# A nanobody at the surface of Cas2

The target is the bacterial CRISPR-associated protein Cas2: MASSKIVSYDLCAPGKDYKDLIDFIKSYSVWARVTESTWIIGTDETCVSLRDKLKQYTDSNDRLFVAALTEEAAWYNVKCDTDYLRNNL

The starting binder is a nanobody of 119 residues: QVQLVESGGGLVQAGGSLRLSCAASGSDSNFDFQGWYRQAPGKQRELVAAIVDGTSLLYADSVKGRFTISRDNAKNTVYLQMNSLKPGDTAVYYCNLKKEIGYAPLPYWGQGTQVTVSS

The site includes a target helix bearing K19, D20, D23, F24, K26 and S27, which leads through Y28 and S29 into a strand bearing W31, A32 and R33. A target loop contributes K79, C80 and D81, followed by the helical Y84, while D44 and Y57 complete the surface. The nanobody's CDR1 and CDR2 face the first helix, and its CDR3 reaches across the strand to the loop.

All structures and binding outcomes here are computed, and none is measured. Each variant makes one swap in the parent, meaning the best design so far. Swaps always name binder residues, numbered sequentially along the chain and not by an antibody scheme.

## CDR2 and the tip of CDR3

Going by predicted binding, would I regret ordering V52I? Not really; it comes out about the same. In CDR2, the binder's V52 rests against target D23, and isoleucine does likewise, while the binder's S56 loses its packing against that aspartate. The extra carbon appears to find nothing useful on this charged stretch of helix. The parent keeps valine.

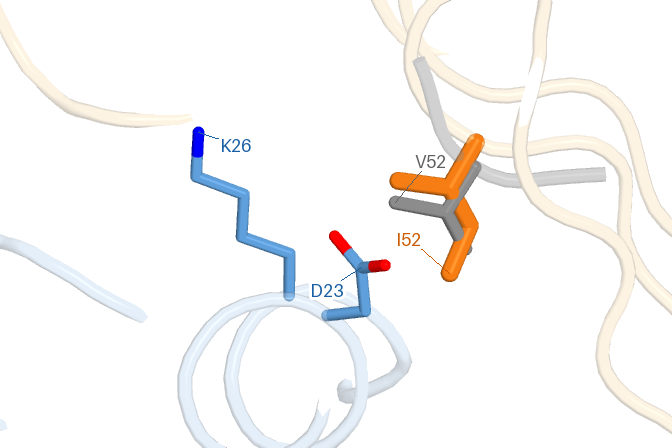
V52I beside target D23 and K26, with the old side chain in gray, the new one in orange and the target's residues in blue. Only one of the repeated predictions is pictured each time, with dashes for its possible hydrogen bonds; the text follows the consensus of the predictions, so the two can differ.

Is the predicted effect of A104W on affinity positive, negative or null? Negative. The binder's A104, in CDR3, sits against target A32 and Y84. With tryptophan, the complex cannot be modelled with confidence, so there are no reliable new contacts to compare. The large double ring plausibly needs more room than this spot offers, and the swap is dropped.

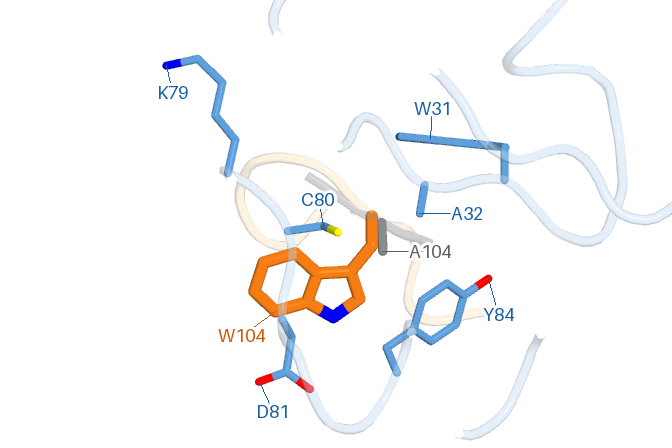
A104W with target W31, A32, K79, C80, D81 and Y84.

What does D53W do to the computed binding strength? It lowers it. The binder's D53, in CDR2, lies close to target D23, so removing its negative charge might seem helpful. Yet the tryptophan variant has no dependable docked structure. A bulky aromatic group may be a poor match for this polar part of the helix, though no contacts are available to confirm it. Aspartate stays.

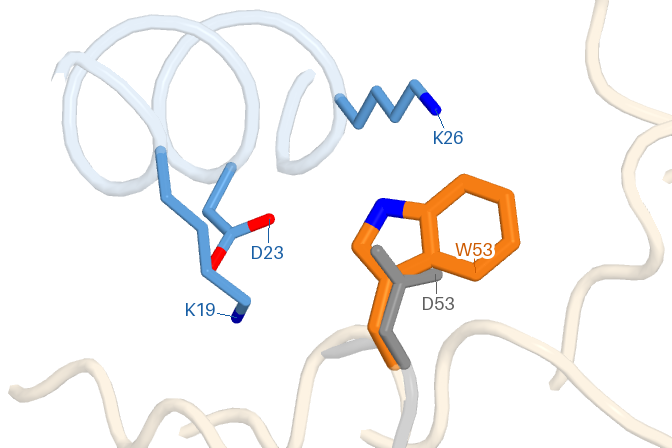
D53W near target K19, D23 and K26.

If the parent acquires A104V, which way is binding expected to move? Upward. Valine keeps alanine's contacts with target A32 and Y84 and also reaches target D81. Its short, branched side chain probably fills spare room between the strand and the loop without pushing the binder away. A104V becomes the parent.

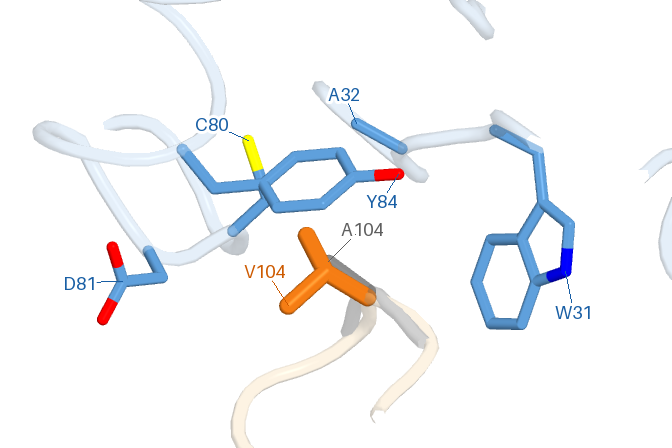
A104V among target W31, A32, C80, D81 and Y84.

## The charged helix and its exit

Does S56E make the modelled complex less stable? Yes, it does. In the parent, S56 of CDR2 hydrogen bonds to target D23 and lies against it. Glutamate still touches D23, but loses the bond and brings a negative charge close to both target D20 and D23. In the binder's framework, Y37 gains a hydrogen bond to target S29 and Q44 stops packing against target D44. Repulsion in place of a hydrogen bond is the likely cost, and serine is retained.

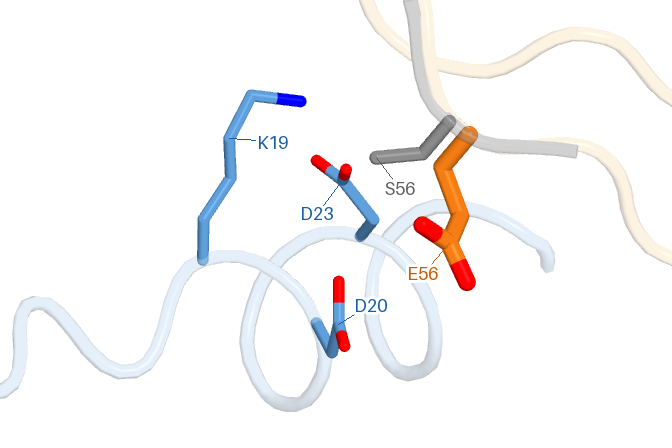
S56E facing target K19, D20 and D23.

Would the binding prediction make me regret ordering S56T? No, it improves. Threonine has a hydroxyl like serine's, and it makes the same hydrogen bond and packing contact with target D23. The contacts therefore do not explain the gain, although the added methyl group might steady the hydroxyl in a useful orientation. The parent now carries A104V+S56T.

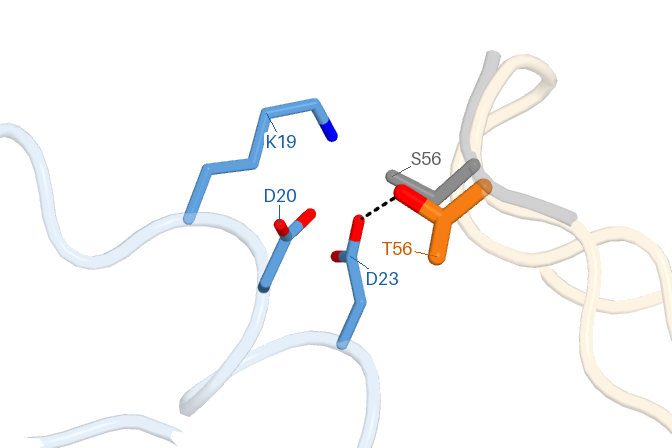
S56T alongside target K19, D20 and D23.

Is K98R predicted to have a positive, negative or null effect on affinity? A positive one. The binder's K98, early in CDR3, hydrogen bonds to the backbone of target Y28. Arginine keeps that bond, adds one to the backbone of target K26 and leans on target S29. Its broad guanidinium group can donate to several carbonyl oxygens at once, which probably suits the end of a helix, where such oxygens are often exposed.

The binder's V52 also gains contact with target S27. Meanwhile, framework Y37 and Q44 lose their hydrogen bonds to the target's S27 backbone and D44, respectively, so those bonds appear dispensable here. The parent becomes A104V+S56T+K98R.

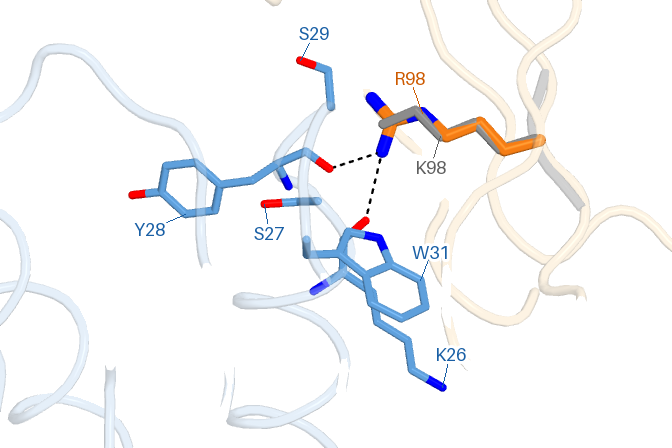
K98R with target K26, S27, Y28, S29 and W31.

## Across the aromatic patch and the helix

How does P105V affect the predicted strength of binding? It weakens it greatly. The binder's P105, in CDR3, nestles against target W31 and Y84. Valine keeps W31 and touches target V30, but leaves Y84, and the binder's Y103 loses its hydrogen bond to target K79. New contacts from binder R98 to the target's S27 backbone and from binder E100 to target K26 do not compensate. Proline stacks well on aromatic rings and restricts the backbone, so it probably both fits this patch and shapes the loop. It stays in the parent.

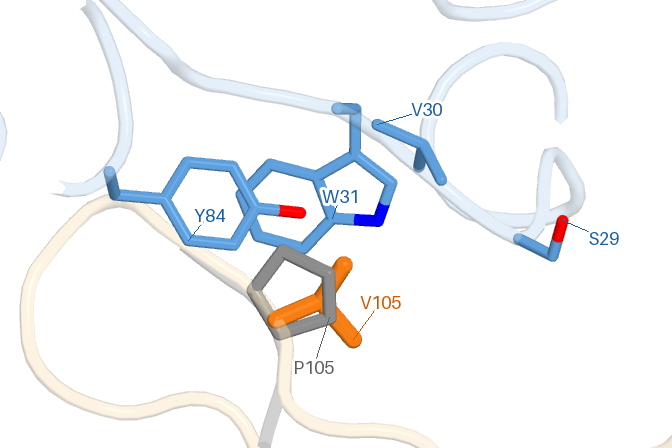
P105V near target S29, V30, W31 and Y84.

Suppose the parent takes on L58I: where does modelled binding go? Essentially nowhere. The binder's L58, in CDR2, only grazes target F24, S27 and Y57, and isoleucine grazes just S27. With so little contact either way, moving the branch point of this hydrophobic side chain seems to matter little. Leucine is kept.

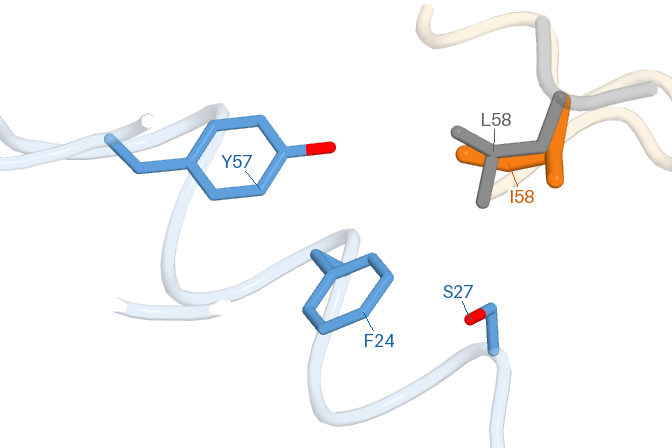
L58I with target F24, S27 and Y57.

Is the association computed to be less stable with G102M? No, its stability is about the same. The binder's G102, in CDR3, forms a backbone-to-backbone hydrogen bond with target D81. Methionine preserves it and lays its side chain against D81, to no clear benefit. The useful interaction here seems to belong to the main chain, which either residue can supply. The parent keeps glycine.

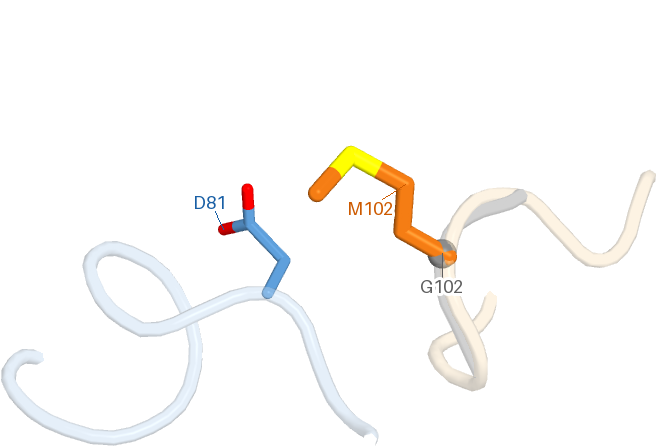
G102M next to target D81.

Is F33H an order I would regret, judging by expected binding? Probably, since binding is predicted to get much worse. The binder's F33, in CDR1, presses on target S27, whereas histidine only brushes K26 and S27. The framework picks up contacts: binder Y37 bonds to the target's S27 backbone, and binder Q44 and W109 meet target D44 and S29, respectively. Those gains fall short, which suggests that the larger, less polar phenyl ring matters for seating the binder on the helix. Phenylalanine stays.

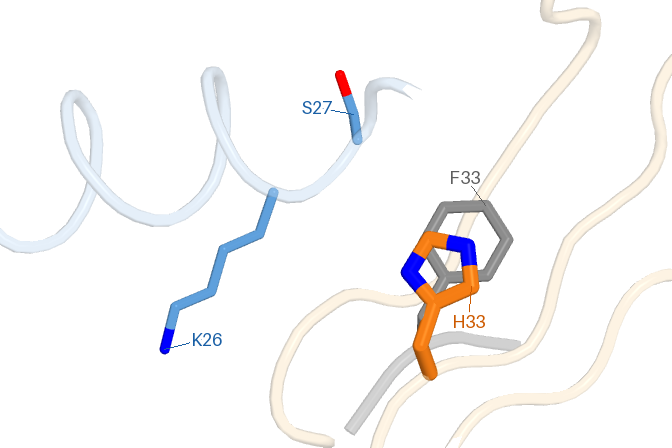
F33H beside target K26 and S27.

Does D53E have a positive, negative or null effect on computed affinity? Roughly null. In the current parent, the binder's D53 forms a salt bridge with target K19 while lying near the like-charged D23. The longer glutamate pairs with target K26 instead and rests against K26 and D23, still close to the latter's charge. Trading one lysine partner for another, with the repulsion unresolved, plausibly leaves the balance unchanged. The swap is not adopted.

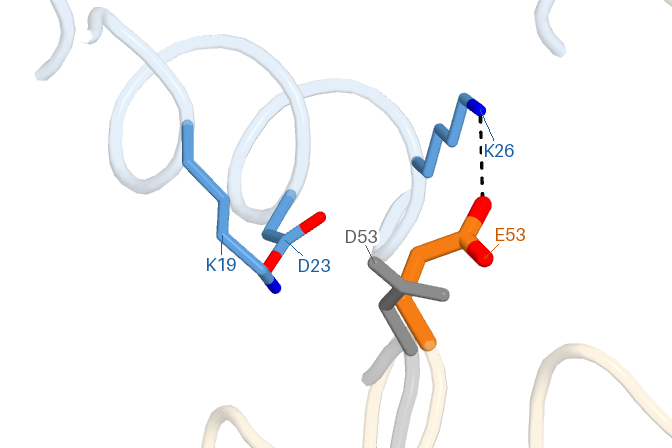
D53E with target K19, D23 and K26.

## CDR3 along the strand and loop

What is the impact of Y103W on modelled binding strength? It decreases. The binder's Y103 makes a backbone-to-backbone hydrogen bond with target R33, lies against target R33, K79 and C80, and hydrogen bonds to K79. Tryptophan retains all of this except the bond to K79. That points to the tyrosine hydroxyl as a contributor that a larger ring cannot replace, and the parent keeps tyrosine.

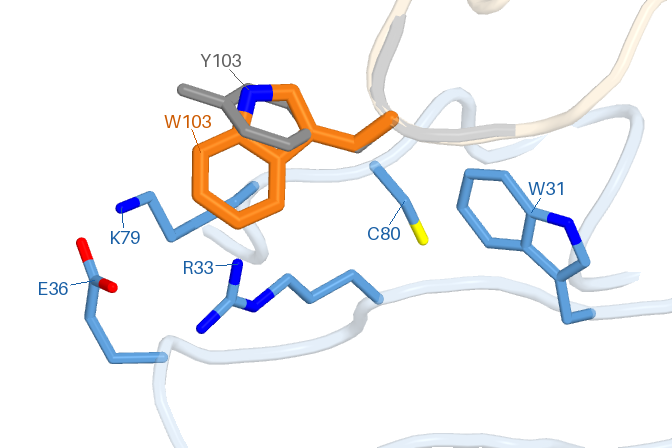
Y103W among target W31, R33, E36, K79 and C80.

If the parent gains Y103K instead, which way should predicted binding move? Downward, most likely. Lysine holds the backbone bond to target R33 and still touches target K79 and C80, but loses both the packing on R33 and the hydrogen bond to K79. A positive charge may also be unwelcome beside these basic residues. Since both replacements lose the K79 bond, the position seems to favor a ring bearing a hydroxyl. Y103 remains.

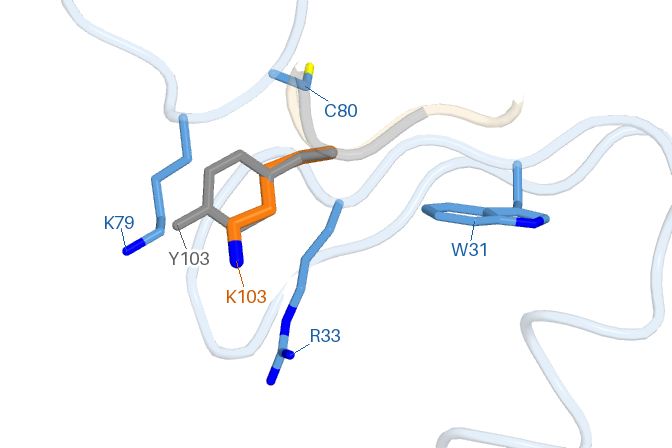
Y103K with target W31, R33, K79 and C80.

Does V104G destabilize the predicted association? Yes, and by a large margin. The binder's V104 contacts target A32, D81 and Y84, while glycine gives these up and makes only a glancing contact with target W31. The neighboring binder Y103 also loses its hydrogen bond to target K79. Removing the side chain probably leaves a gap and loosens the loop, so valine is retained.

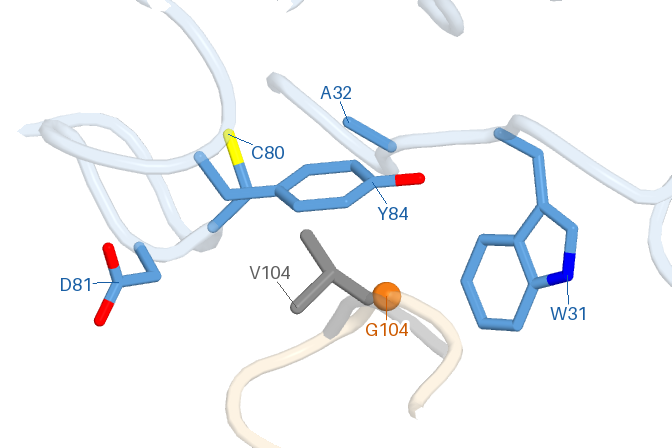
V104G among target W31, A32, C80, D81 and Y84.

On the strength of the binding model, would I regret ordering V104Y? Probably; binding gets worse. Tyrosine touches target D81 and Y84, as valine does, but exchanges target A32 for C80. Around it, binder G102 loses its backbone bond to target D81, binder Y103 its bond to target K79, and binder P105 its contact with target Y84. Binder E100 does gain packing against target K26. The ring appears to fit only by displacing its neighbors, and the variant is set aside.

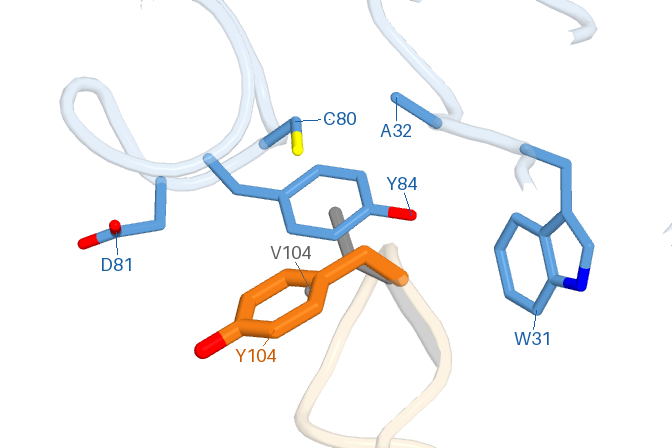
V104Y with target W31, A32, C80, D81 and Y84.

Is the expected effect of V104L on affinity positive, negative or null? Strongly negative. Leucine keeps valine's contacts with target A32, D81 and Y84 and adds target C80, yet the backbone bond between binder G102 and target D81 disappears. As with tyrosine, a longer side chain may be prying the loops apart. The contacts do not explain why leucine fares worse than the larger tyrosine, so shape may matter as well as size. Valine stays.

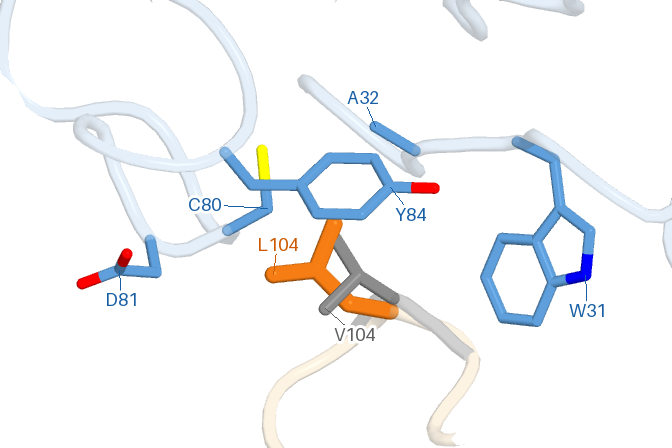
V104L alongside target W31, A32, C80, D81 and Y84.

How does computed binding strength respond to E100I? It falls. The binder's E100, in CDR3, forms a salt bridge with target K26 and lies against target W31. Isoleucine touches both residues but has no charge to pair with the lysine. Hydrophobic contact apparently cannot make up for the lost salt bridge, and the parent keeps glutamate.

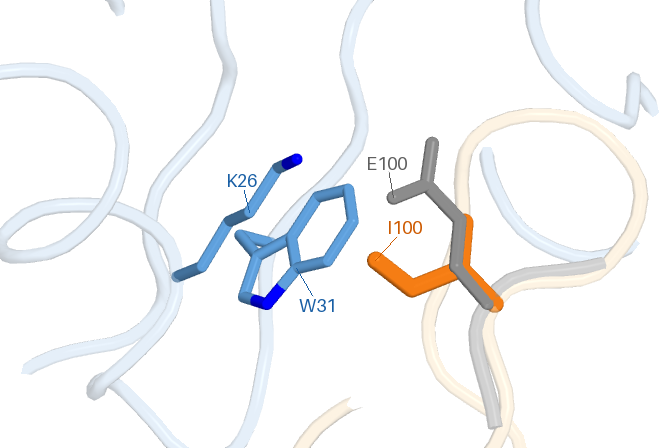
E100I with target K26 and W31.

## What the Cas2 surface favors

The best design overall is A104V+S56T+K98R. It is predicted to bind far better than the starting nanobody, and its interface is modelled with confidence.

Its sequence is: QVQLVESGGGLVQAGGSLRLSCAASGSDSNFDFQGWYRQAPGKQRELVAAIVDGTTLLYADSVKGRFTISRDNAKNTVYLQMNSLKPGDTAVYYCNLRKEIGYVPLPYWGQGTQVTVSS

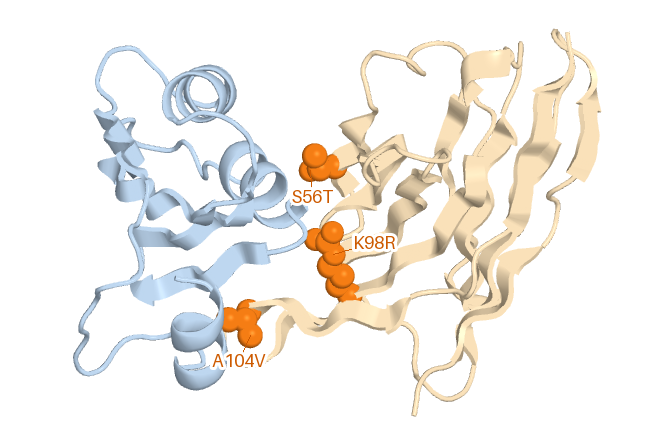
The whole final complex, with the target in pale blue, the binder in pale orange and the side chains that differ from the start as orange spheres.

The predictions favor a closely fitted CDR3, with main-chain hydrogen bonds from binder positions 102 and 103 to target D81 and R33. They prefer tyrosine at 103 to engage target K79, a compact valine at 104 against target A32, D81 and Y84, and proline at 105 against target W31 and Y84.

Along the target helix, they favor arginine at binder position 98 to reach the backbone of K26 and Y28, glutamate at 100 to pair with K26, phenylalanine at 33 against S27, and threonine at 56 to bond with D23. Either acidic residue serves at binder position 53, and positions 52, 58 and 102 tolerate the swaps tried without benefiting.

The models argue against a negative charge at binder position 56, tryptophan at 53, and either glycine or anything larger than valine among the residues tried at 104. They also discourage giving up the rings at 33, 103 and 105 or the charge at 100, even when the replacement brings new contacts.